# Two helices on an arginyl-tRNA-protein transferase

What does a small protein see when it settles on this enzyme? It sees a greasy patch of leucine, isoleucine, methionine and aromatic side chains, ringed by charged residues and edged by loops with exposed backbone. The target is an arginyl-tRNA-protein transferase from Pseudomonadota, possibly one domain of it.

Target sequence: MRILTDEFRPGKSFRRILNRNEDLVSFERNAEPTSEQYSLFRSYIDDRHLTGGMSEMSVLDYAMMVEDSQVETRVIEYRRRVPGAVGAEAETGELIAVALSDVMSDGLSMVYSFFEPDAAERSLGTYMILDHIERALNMGLPYLYLGYWVEGSPKMNYKIRFQPQEHLMPKGWERYRG

The binder is a minibinder of 72 residues, and two of its helices do the touching.

Starting binder sequence: QERERERREAAAAYERYAPRAEELAKELEELAEKLKKNPNDEKLKEEYALAFIVYYLIQRKLQRLAFFFATN

In silico complex, binder last:
């Protein structure tokens, strides 16, 4: 599925989520894994209560997932703003969420994201999508792709709230009507 | 000299990623079998989704390395 970024208009509920997270700032990092990222990833995975092999992902598994010597995947860190900080100090705030995103010729693609599970009131999954819509708009890109997430999961049905959107059908992209 | 170093680094990366991709492919097959038996199991769906994403990201790296070897 893809969201039409230049037609998207946030409603009251989405604006509330944006305001709730205005203390967060984002930083684009090299596709190089950090122990801090892995710690957050571990907390996120543990909160989902998986019981198979994926529940046992190591720091090496995380590194293989994130590292990209060809810079195809961008790592976007969301951190608490550090009041009064400038330069490198501004980038030292608490790591709250991470998005793995690709830059495409016609859009951004959110490949995967994970966030602090103890901050459920922030709606961080929704917030990162809203931030990526704005990011795509600022880059002049017409689409935000929400690819590689399993469709049909009840926990992923929140993506339908981002209208207008298109779904890929056998004949091509079609406007989703519900 | 630089070209030879790049080739050695690419080969080393391939040897790190390929065994893990193989393991994930097998895990995805096992999860698919379990989902056929329990298609509404939300924890299995979530595990499949994560395994697929990790597999996809690693496979994308392997595909770029294969292209590098074919052109160098």
């Amino acid at each position: 599925m893809r969201i039409l970024t230049d037609e998207f208009r946030p409603g009251k509920s989405f604006r509330r989520i944006l305001n709730r997270n205005e203390d967060l700032v984002s930083f684009e990092r090299n596709a190089e894994p950090t122990s801090e990222q892995y710690s957050l990833f571990r907390s996120y995975i543990d909160d989902r209560h998986l019981t198979g092999g994926m529940s046992e992902m190591s720091v090496l598994d995380y590194a293989m997932m994130v590292e990209d010597s060809q810079v195809e995947t961008r790592v976007i860190e969301y951190r608490r703003r550090v009041p009064g900080a400038v330069g490198a100090e501004a980038e030292t705030g608490e790591l709250i969420a991470v998005a793995l995103s690709d830059v495409m010729s016609d859009g951004l693609s959110m490949v995967y994201s994970f966030f602090e599970p103890d901050a459920a009131e922030r709606s961080l999954g929704t917030y990162m999508i809203l931030d990526h819509i704005e990011r795509a708009l600022n880059m002049g890109l017409p689409y935000l792709y929400l690819g590689y997430w399993v469709e049909g999961s009840p926990k992923m049905n929140y993506k339908i709230r981002f209208q207008p959107q298109e779904h890929l059908m056998p004949k091509g992209w079609e406007r989703y009507r519900g | 000299q630089e070209r030879e170093r790049e080739r050695r680094e690419a080969a080393a990366a391939y040897e790190r990623y390929a065994p893990r991709a193989e393991e994930l492919a097998k895990e995805l097959e096992e999860l698919a079998e379990k989902l056929k038996k329990n298609p509404n199991d939300e924890k299995l769906k979530e595990e499949y989704a994560l395994a697929f994403i990790v597999y996809y990201l690693i496979q994308r790296k392997l595909q770029r390395l294969a292209f590098f070897f074919a052109t160098n």

How do those helices divide the work? On helix 1, binder R16 and Y17 reach target E67, while R20 pairs with target D61. On helix 2, binder L50, V54, L57 and I58 cover the greasy patch, with E46 near target R48 and R60 near target D102. Every structure and every binding effect described here is computed, not measured at the bench.

## The loop from T51 to M54, and helix 1

What happens when three mutations arrive together, E27I on helix 1 with E42D and E47S on helix 2? In the parent sequence, E27 hydrogen-bonds to the backbone of target G53. E42 lightly grazes target S153 and P154, and E47 hydrogen-bonds to the backbone of target G52, G53 and M54. The candidate is a better predicted binder, so it becomes the parent sequence. I27 now only grazes target G52 and M54, D42 rests against P154, and S47 hydrogen-bonds to the backbone of T51. The model shows fewer hydrogen bonds to this loop, so the contacts do not explain the gain, and it cannot be assigned to any one of the three.

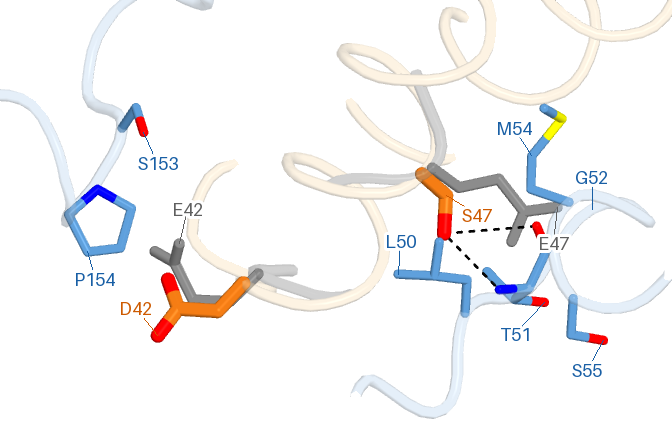
Close-up of mutations E47S and E42D, with the old side chains in gray, the new ones in orange, and target residues including T51, G52, M54 and P154 in blue. In every panel, a dashed line is a polar contact in that particular model; the text counts only contacts that most of the models share.

What if R20H, L24E and A49E are made together? R20 forms a salt bridge with target D61 and lies against target M64, while L24 and A49 have no lasting contact with the target. The combination is predicted to be strongly deleterious, and the parent sequence stands. The model offers no trustworthy placement for the new side chains, so there are no new contacts to read. One plausible contributor is the loss of arginine's full positive charge opposite D61, but the trio cannot be separated.

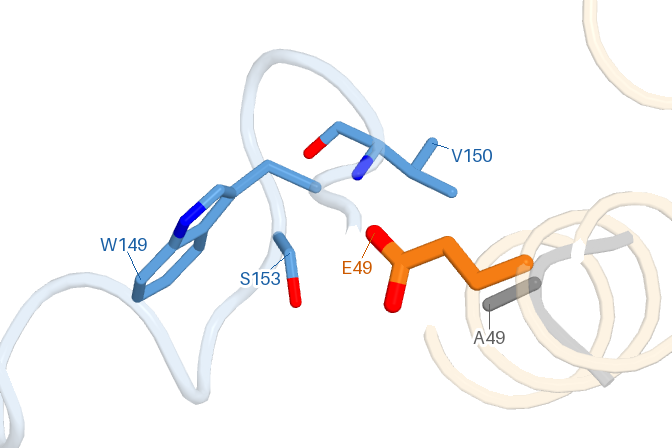
Close-up of mutation A49E, laid onto the earlier design's pose, near target W149, V150 and S153.

## The helix 2 face near Y112 and R48

Can a longer, greasier side chain at position 49 find something to hold? A49M replaces an alanine that has no lasting contact with the target. The mutation is predicted to be neutral, and the parent sequence is kept. M49 finds no lasting partner either, which fits the absence of any change.

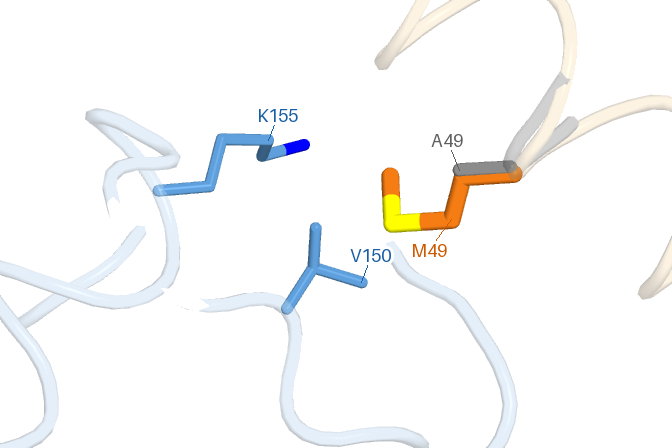
Close-up of mutation A49M, with target V150 and K155 drawn.

How much does position 53 depend on a greasy side chain? I53T puts a hydroxyl where isoleucine lies against target Y112. Predicted binding is essentially unchanged, so the parent sequence keeps its isoleucine. T53 still lies against Y112, and the preserved contact is probably why little shifts.

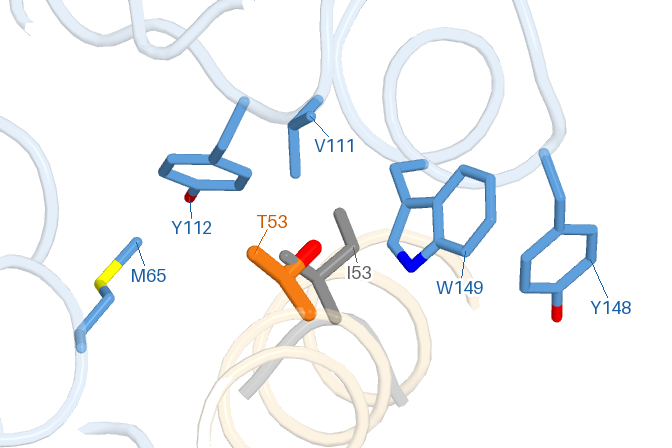
Close-up of mutation I53T, with target Y112, V111 and Y148 among the residues drawn.

And if the same side chain is cut back further? I53A starts from the same isoleucine against target Y112. Predicted affinity rises, and A53 joins the parent sequence. The alanine still touches Y112, while binder I27 now reaches target M54, binder L50 reaches target F41 and binder Y56 reaches target V111. In exchange, binder E46 loses contact with target L50, and binder L50 with target M57. The smaller side chain may let its neighbors settle differently, though the neutral threonine shows that trimming isoleucine does not guarantee a gain.

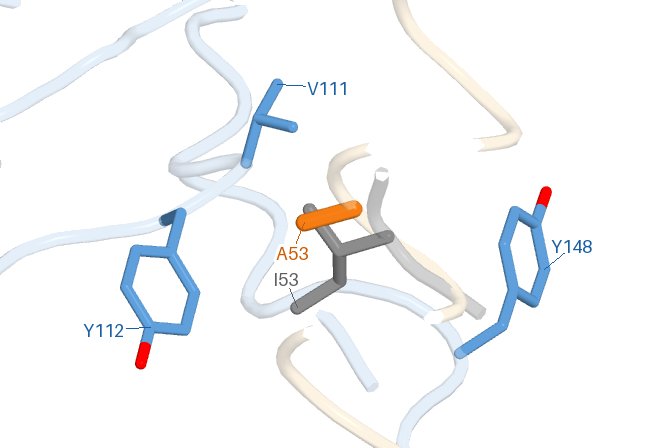
Close-up of mutation I53A, with target V111, Y112 and Y148 drawn.

Does the length of an acidic side chain matter beside target R48? E46D shortens a glutamate that forms a salt bridge with R48 and lies against it. The mutation is computed to make no real difference, and E46 stays. D46 keeps both the salt bridge and the contact, and binder K61 gains a hydrogen bond to the backbone of target M65. The likely reason is simple: the negative charge is still there.

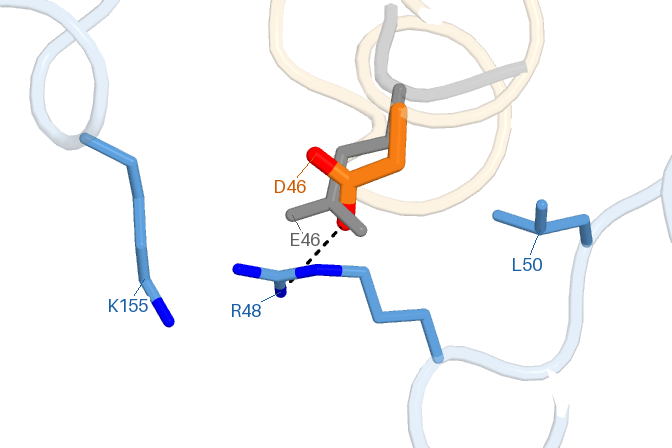
Close-up of mutation E46D, with target R48, L50 and K155 drawn.

What do large, greasy replacements do along this helix? D42W, S47I and A53W are made together. D42 only grazes target P154, S47 hydrogen-bonds to the backbone of target T51 and touches that residue, and A53 lies against target Y112. The candidate is a far poorer predicted binder, and the parent sequence is unchanged. Its side chains cannot be placed with any confidence. Bulk is a reasonable suspect, since tryptophan is much larger than either residue it replaces, but S47I also removes a side chain able to hydrogen-bond, and nothing here separates the three.

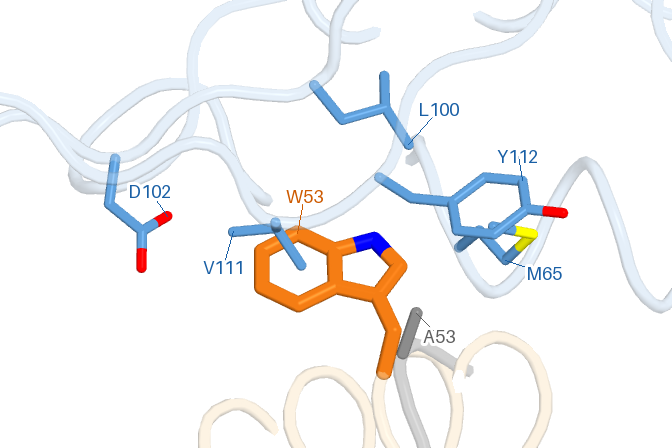
Close-up of mutation A53W, laid onto the earlier design's pose, with target residues including D102, V111 and Y112 drawn.

## The greasy center and the edge near P154

Can the middle of helix 2 accept a proline? L57P replaces a leucine that lies against target M65 and V111. Predicted binding is far weaker, and L57 remains. P57 keeps M65 but loses V111. Binder L50 picks up target I45, L50 and M57, while binder Y17 loses its hydrogen bond to target E67 and binder Y56 its contact with V111. Proline is a poor fit inside a helix, so a disturbed helix probably matters more than the one contact lost at this position.

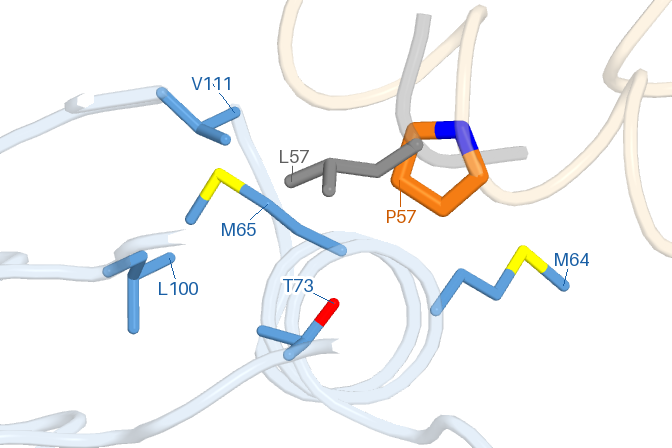
Close-up of mutation L57P, with target M65, V111 and neighboring residues drawn.

At the edge of the site, does one extra carbon change anything? D42E lengthens an aspartate that grazes target P154. The mutation is predicted to be neutral, and D42 stays. E42 grazes target S153 and K155 instead, and binder S47 gains a hydrogen bond to target T51 while no longer resting against it. One light acidic contact has been swapped for another, which may be why the balance holds.

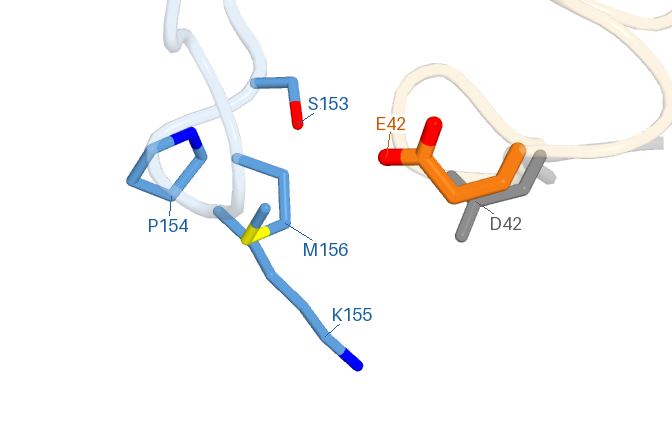
Close-up of mutation D42E, with target S153, P154, K155 and M156 drawn.

What if D42Y, S47T and V54I are combined? D42 grazes target P154, S47 hydrogen-bonds to the backbone of target T51 and rests on that residue, and V54 lies against target M57 and M65. The trio is computed to be unfavorable, and the parent sequence holds. Y42 has no lasting contact. T47 keeps its backbone hydrogen bond, adds another to T51 itself and touches target M54, while I54 keeps both methionines. Binder L50 even gains target I45 and L50. The contacts look at least as rich as before, so they do not explain the drop.

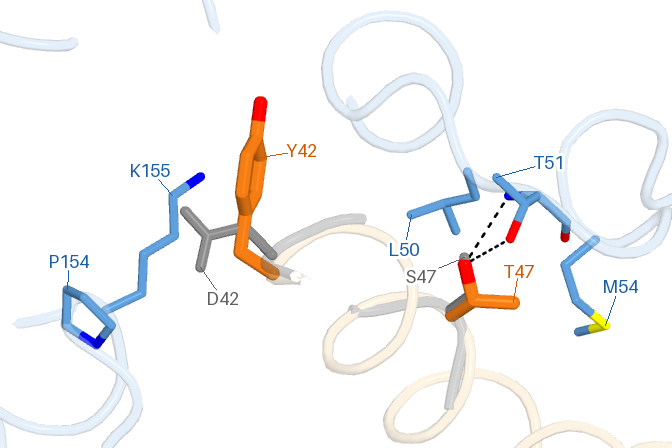
Close-up of mutations S47T and D42Y, with target residues including T51, M54 and P154 drawn.

What does the greasy center make of a charge? L50R replaces a leucine that lies against target F41, M54 and Y112. Predicted affinity falls sharply, and L50 is retained. The model gives no reliable position for R50. The likely reason is polarity: a charged side chain suits a greasy pocket badly.

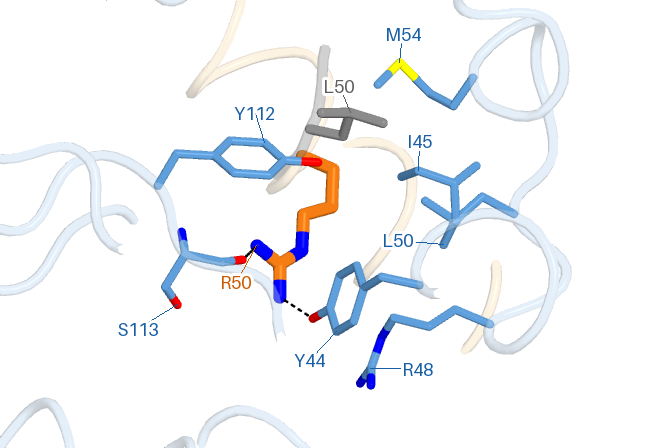
Close-up of mutation L50R, with target I45, M54, Y112 and neighboring residues drawn.

## The acidic rim and the methionines

How much change can the region around target E67 and M64 absorb? R16K, Y17H and I58W come together. R16 forms a salt bridge with E67, Y17 hydrogen-bonds to E67 and lies against M64, and I58 also lies against M64. The candidate is predicted to be strongly deleterious, so none of the three is carried forward. K16 has no lasting contact, H17 keeps only M64, and W58 touches target D61 as well as M64. Elsewhere, binder K61 trades E67 for M64, R20 loses M64 and I27 loses target M54, while L50 gains target L50. The loss of several links to E67 may contribute, though no single mutation can be blamed.

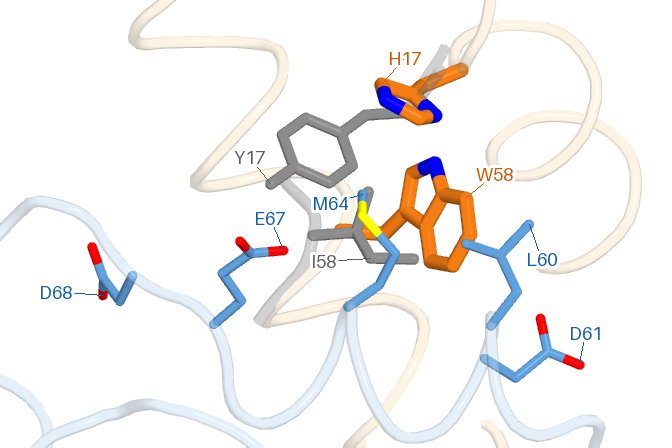
Close-up of mutations Y17H and I58W, with target residues including D61, M64 and E67 drawn.

What if E46K, L50F and R60K are tried at once? E46 pairs with target R48. L50 lies against target F41, M54 and Y112. R60 forms salt bridges with target E72 and D102 and hydrogen-bonds to target T73. The result is a far poorer predicted binder, and the parent sequence stays put. K46 sits close to R48 with a like charge, F50 touches more greasy target residues than leucine did, and K60 keeps only its salt bridge with D102. Repulsion between K46 and R48 is a plausible cost, but the trio leaves the blame shared.

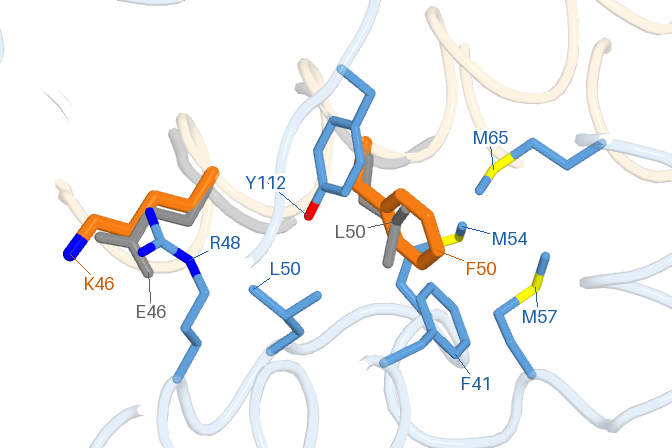
Close-up of mutations L50F and E46K, with target residues including F41, R48, M54 and Y112 drawn.

What does R60K do alone? The arginine it replaces holds target E72, D102 and T73, as just described. This time predicted binding is stronger, and K60 enters the parent sequence. K60 keeps the hydrogen bond to T73 and the salt bridge with D102, and gives up E72. Binder S47 gains a hydrogen bond to target T51, L50 gains target I45, and K61 gains one to the backbone of target M65. Lysine preserves the positive charge that D102 favors, but why it should surpass arginine is not clear from the contacts. The result also suggests that the previous trio's trouble lies with E46K, L50F or their combination.

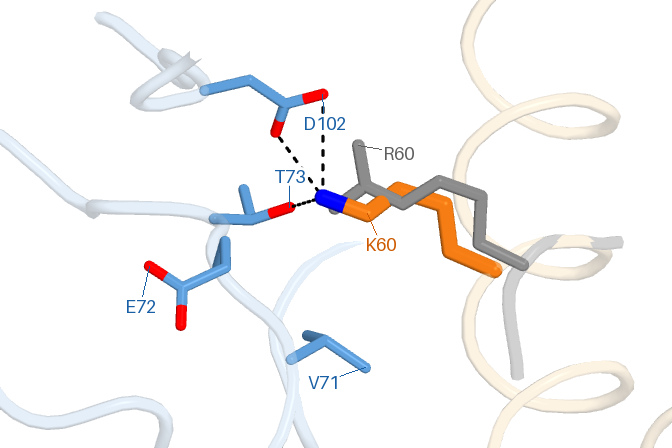
Close-up of mutation R60K, with target V71, E72, T73 and D102 drawn.

Could E46D, A49M and V54Y work as a set? E46 now forms salt bridges with both target R48 and K155, A49 grazes target Y112, and V54 lies against target M57 and M65. Predicted binding stays about level, so the parent sequence is kept. D46 retains both salt bridges and M49 still grazes Y112. Y54 keeps the methionines, adds target M64 and hydrogen-bonds to target D61 and its backbone. Meanwhile binder I58 loses M64, K61 loses target E67, and L50 exchanges target I45 for M57, although R64 gains a salt bridge with target E72. Gains and losses may roughly cancel.

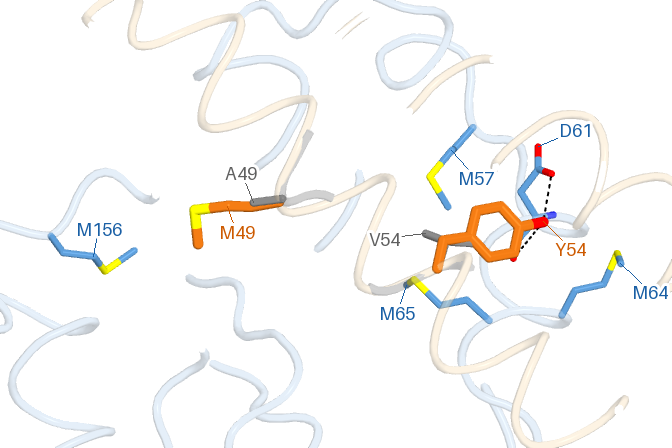
Close-up of mutations V54Y and A49M, with target residues including M57, D61, M64 and M65 drawn.

And E46D by itself, in this newer parent sequence? E46 bridges target R48 and K155 and lies against K155. The mutation is again predicted to be neutral, and glutamate stays. D46 keeps both salt bridges and rests against R48, while binder L50 loses target I45. As before, the retained negative charge is the likeliest reason.

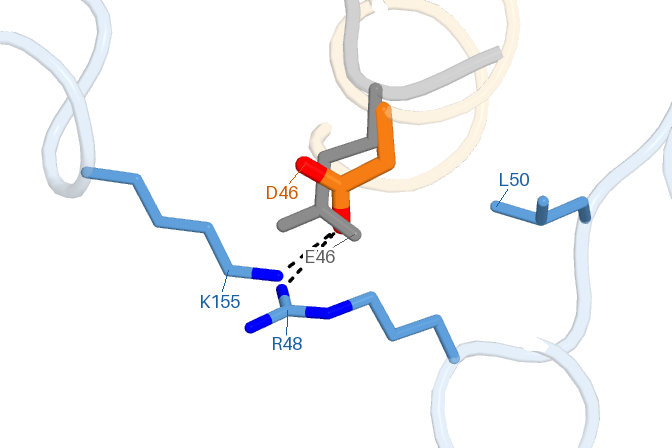
Close-up of mutation E46D, with target R48, L50 and K155 drawn.

The overall best is therefore the parent sequence that carries E27I, E42D, E47S, I53A and R60K, and it is a far better predicted binder than the starting design.

Final binder sequence: QERERERREAAAAYERYAPRAEELAKILEELAEKLKKNPNDDKLKESYALAFAVYYLIQKKLQRLAFFFATN

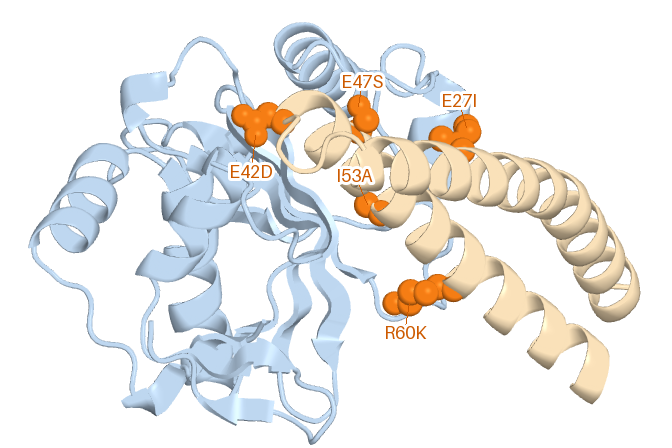
The whole final complex, with the target in pale blue, the binder in pale orange, and the side chains that differ from the start as orange spheres.

## What this target wants from a binder

So what do the predictions favor? At the center, they favor a greasy side chain at binder position 50, facing target F41, I45, L50, M54 and Y112. Leucine serves, arginine is strongly disfavored, and phenylalanine has been seen only within a failed trio. Position 57 favors leucine against target M65 and V111, and proline there is best avoided.

Next to target Y112, position 53 favors a small side chain: alanine improves on isoleucine, threonine merely matches it, and tryptophan appears only in a poor combination. Position 54 suits valine against M57 and M65. Tyrosine is tolerated in one neutral set, while isoleucine belongs to an unfavorable one, so neither is judged alone.

Around the rim, charge should answer charge. Position 46 wants an acid facing target R48 and K155, with aspartate and glutamate about equal. Lysine there is a risk, though untested alone. Position 60 wants a positive charge for target D102, and lysine is favored over arginine. On helix 1, R16 and Y17 facing E67, and R20 facing D61, are sensible to keep, but their replacements were tried only in groups.

At the loops, position 42 accepts either acid, and both aromatic replacements sit in unfavorable trios. Serine at 47 can hydrogen-bond to target T51, yet its own share of the first gain remains unknown, as does that of isoleucine at 27. Position 49 seems indifferent to alanine or methionine. The broad lesson is to fill the greasy center, match the charges around it, keep helix 2 intact, and be wary of counting contacts as proof of better binding.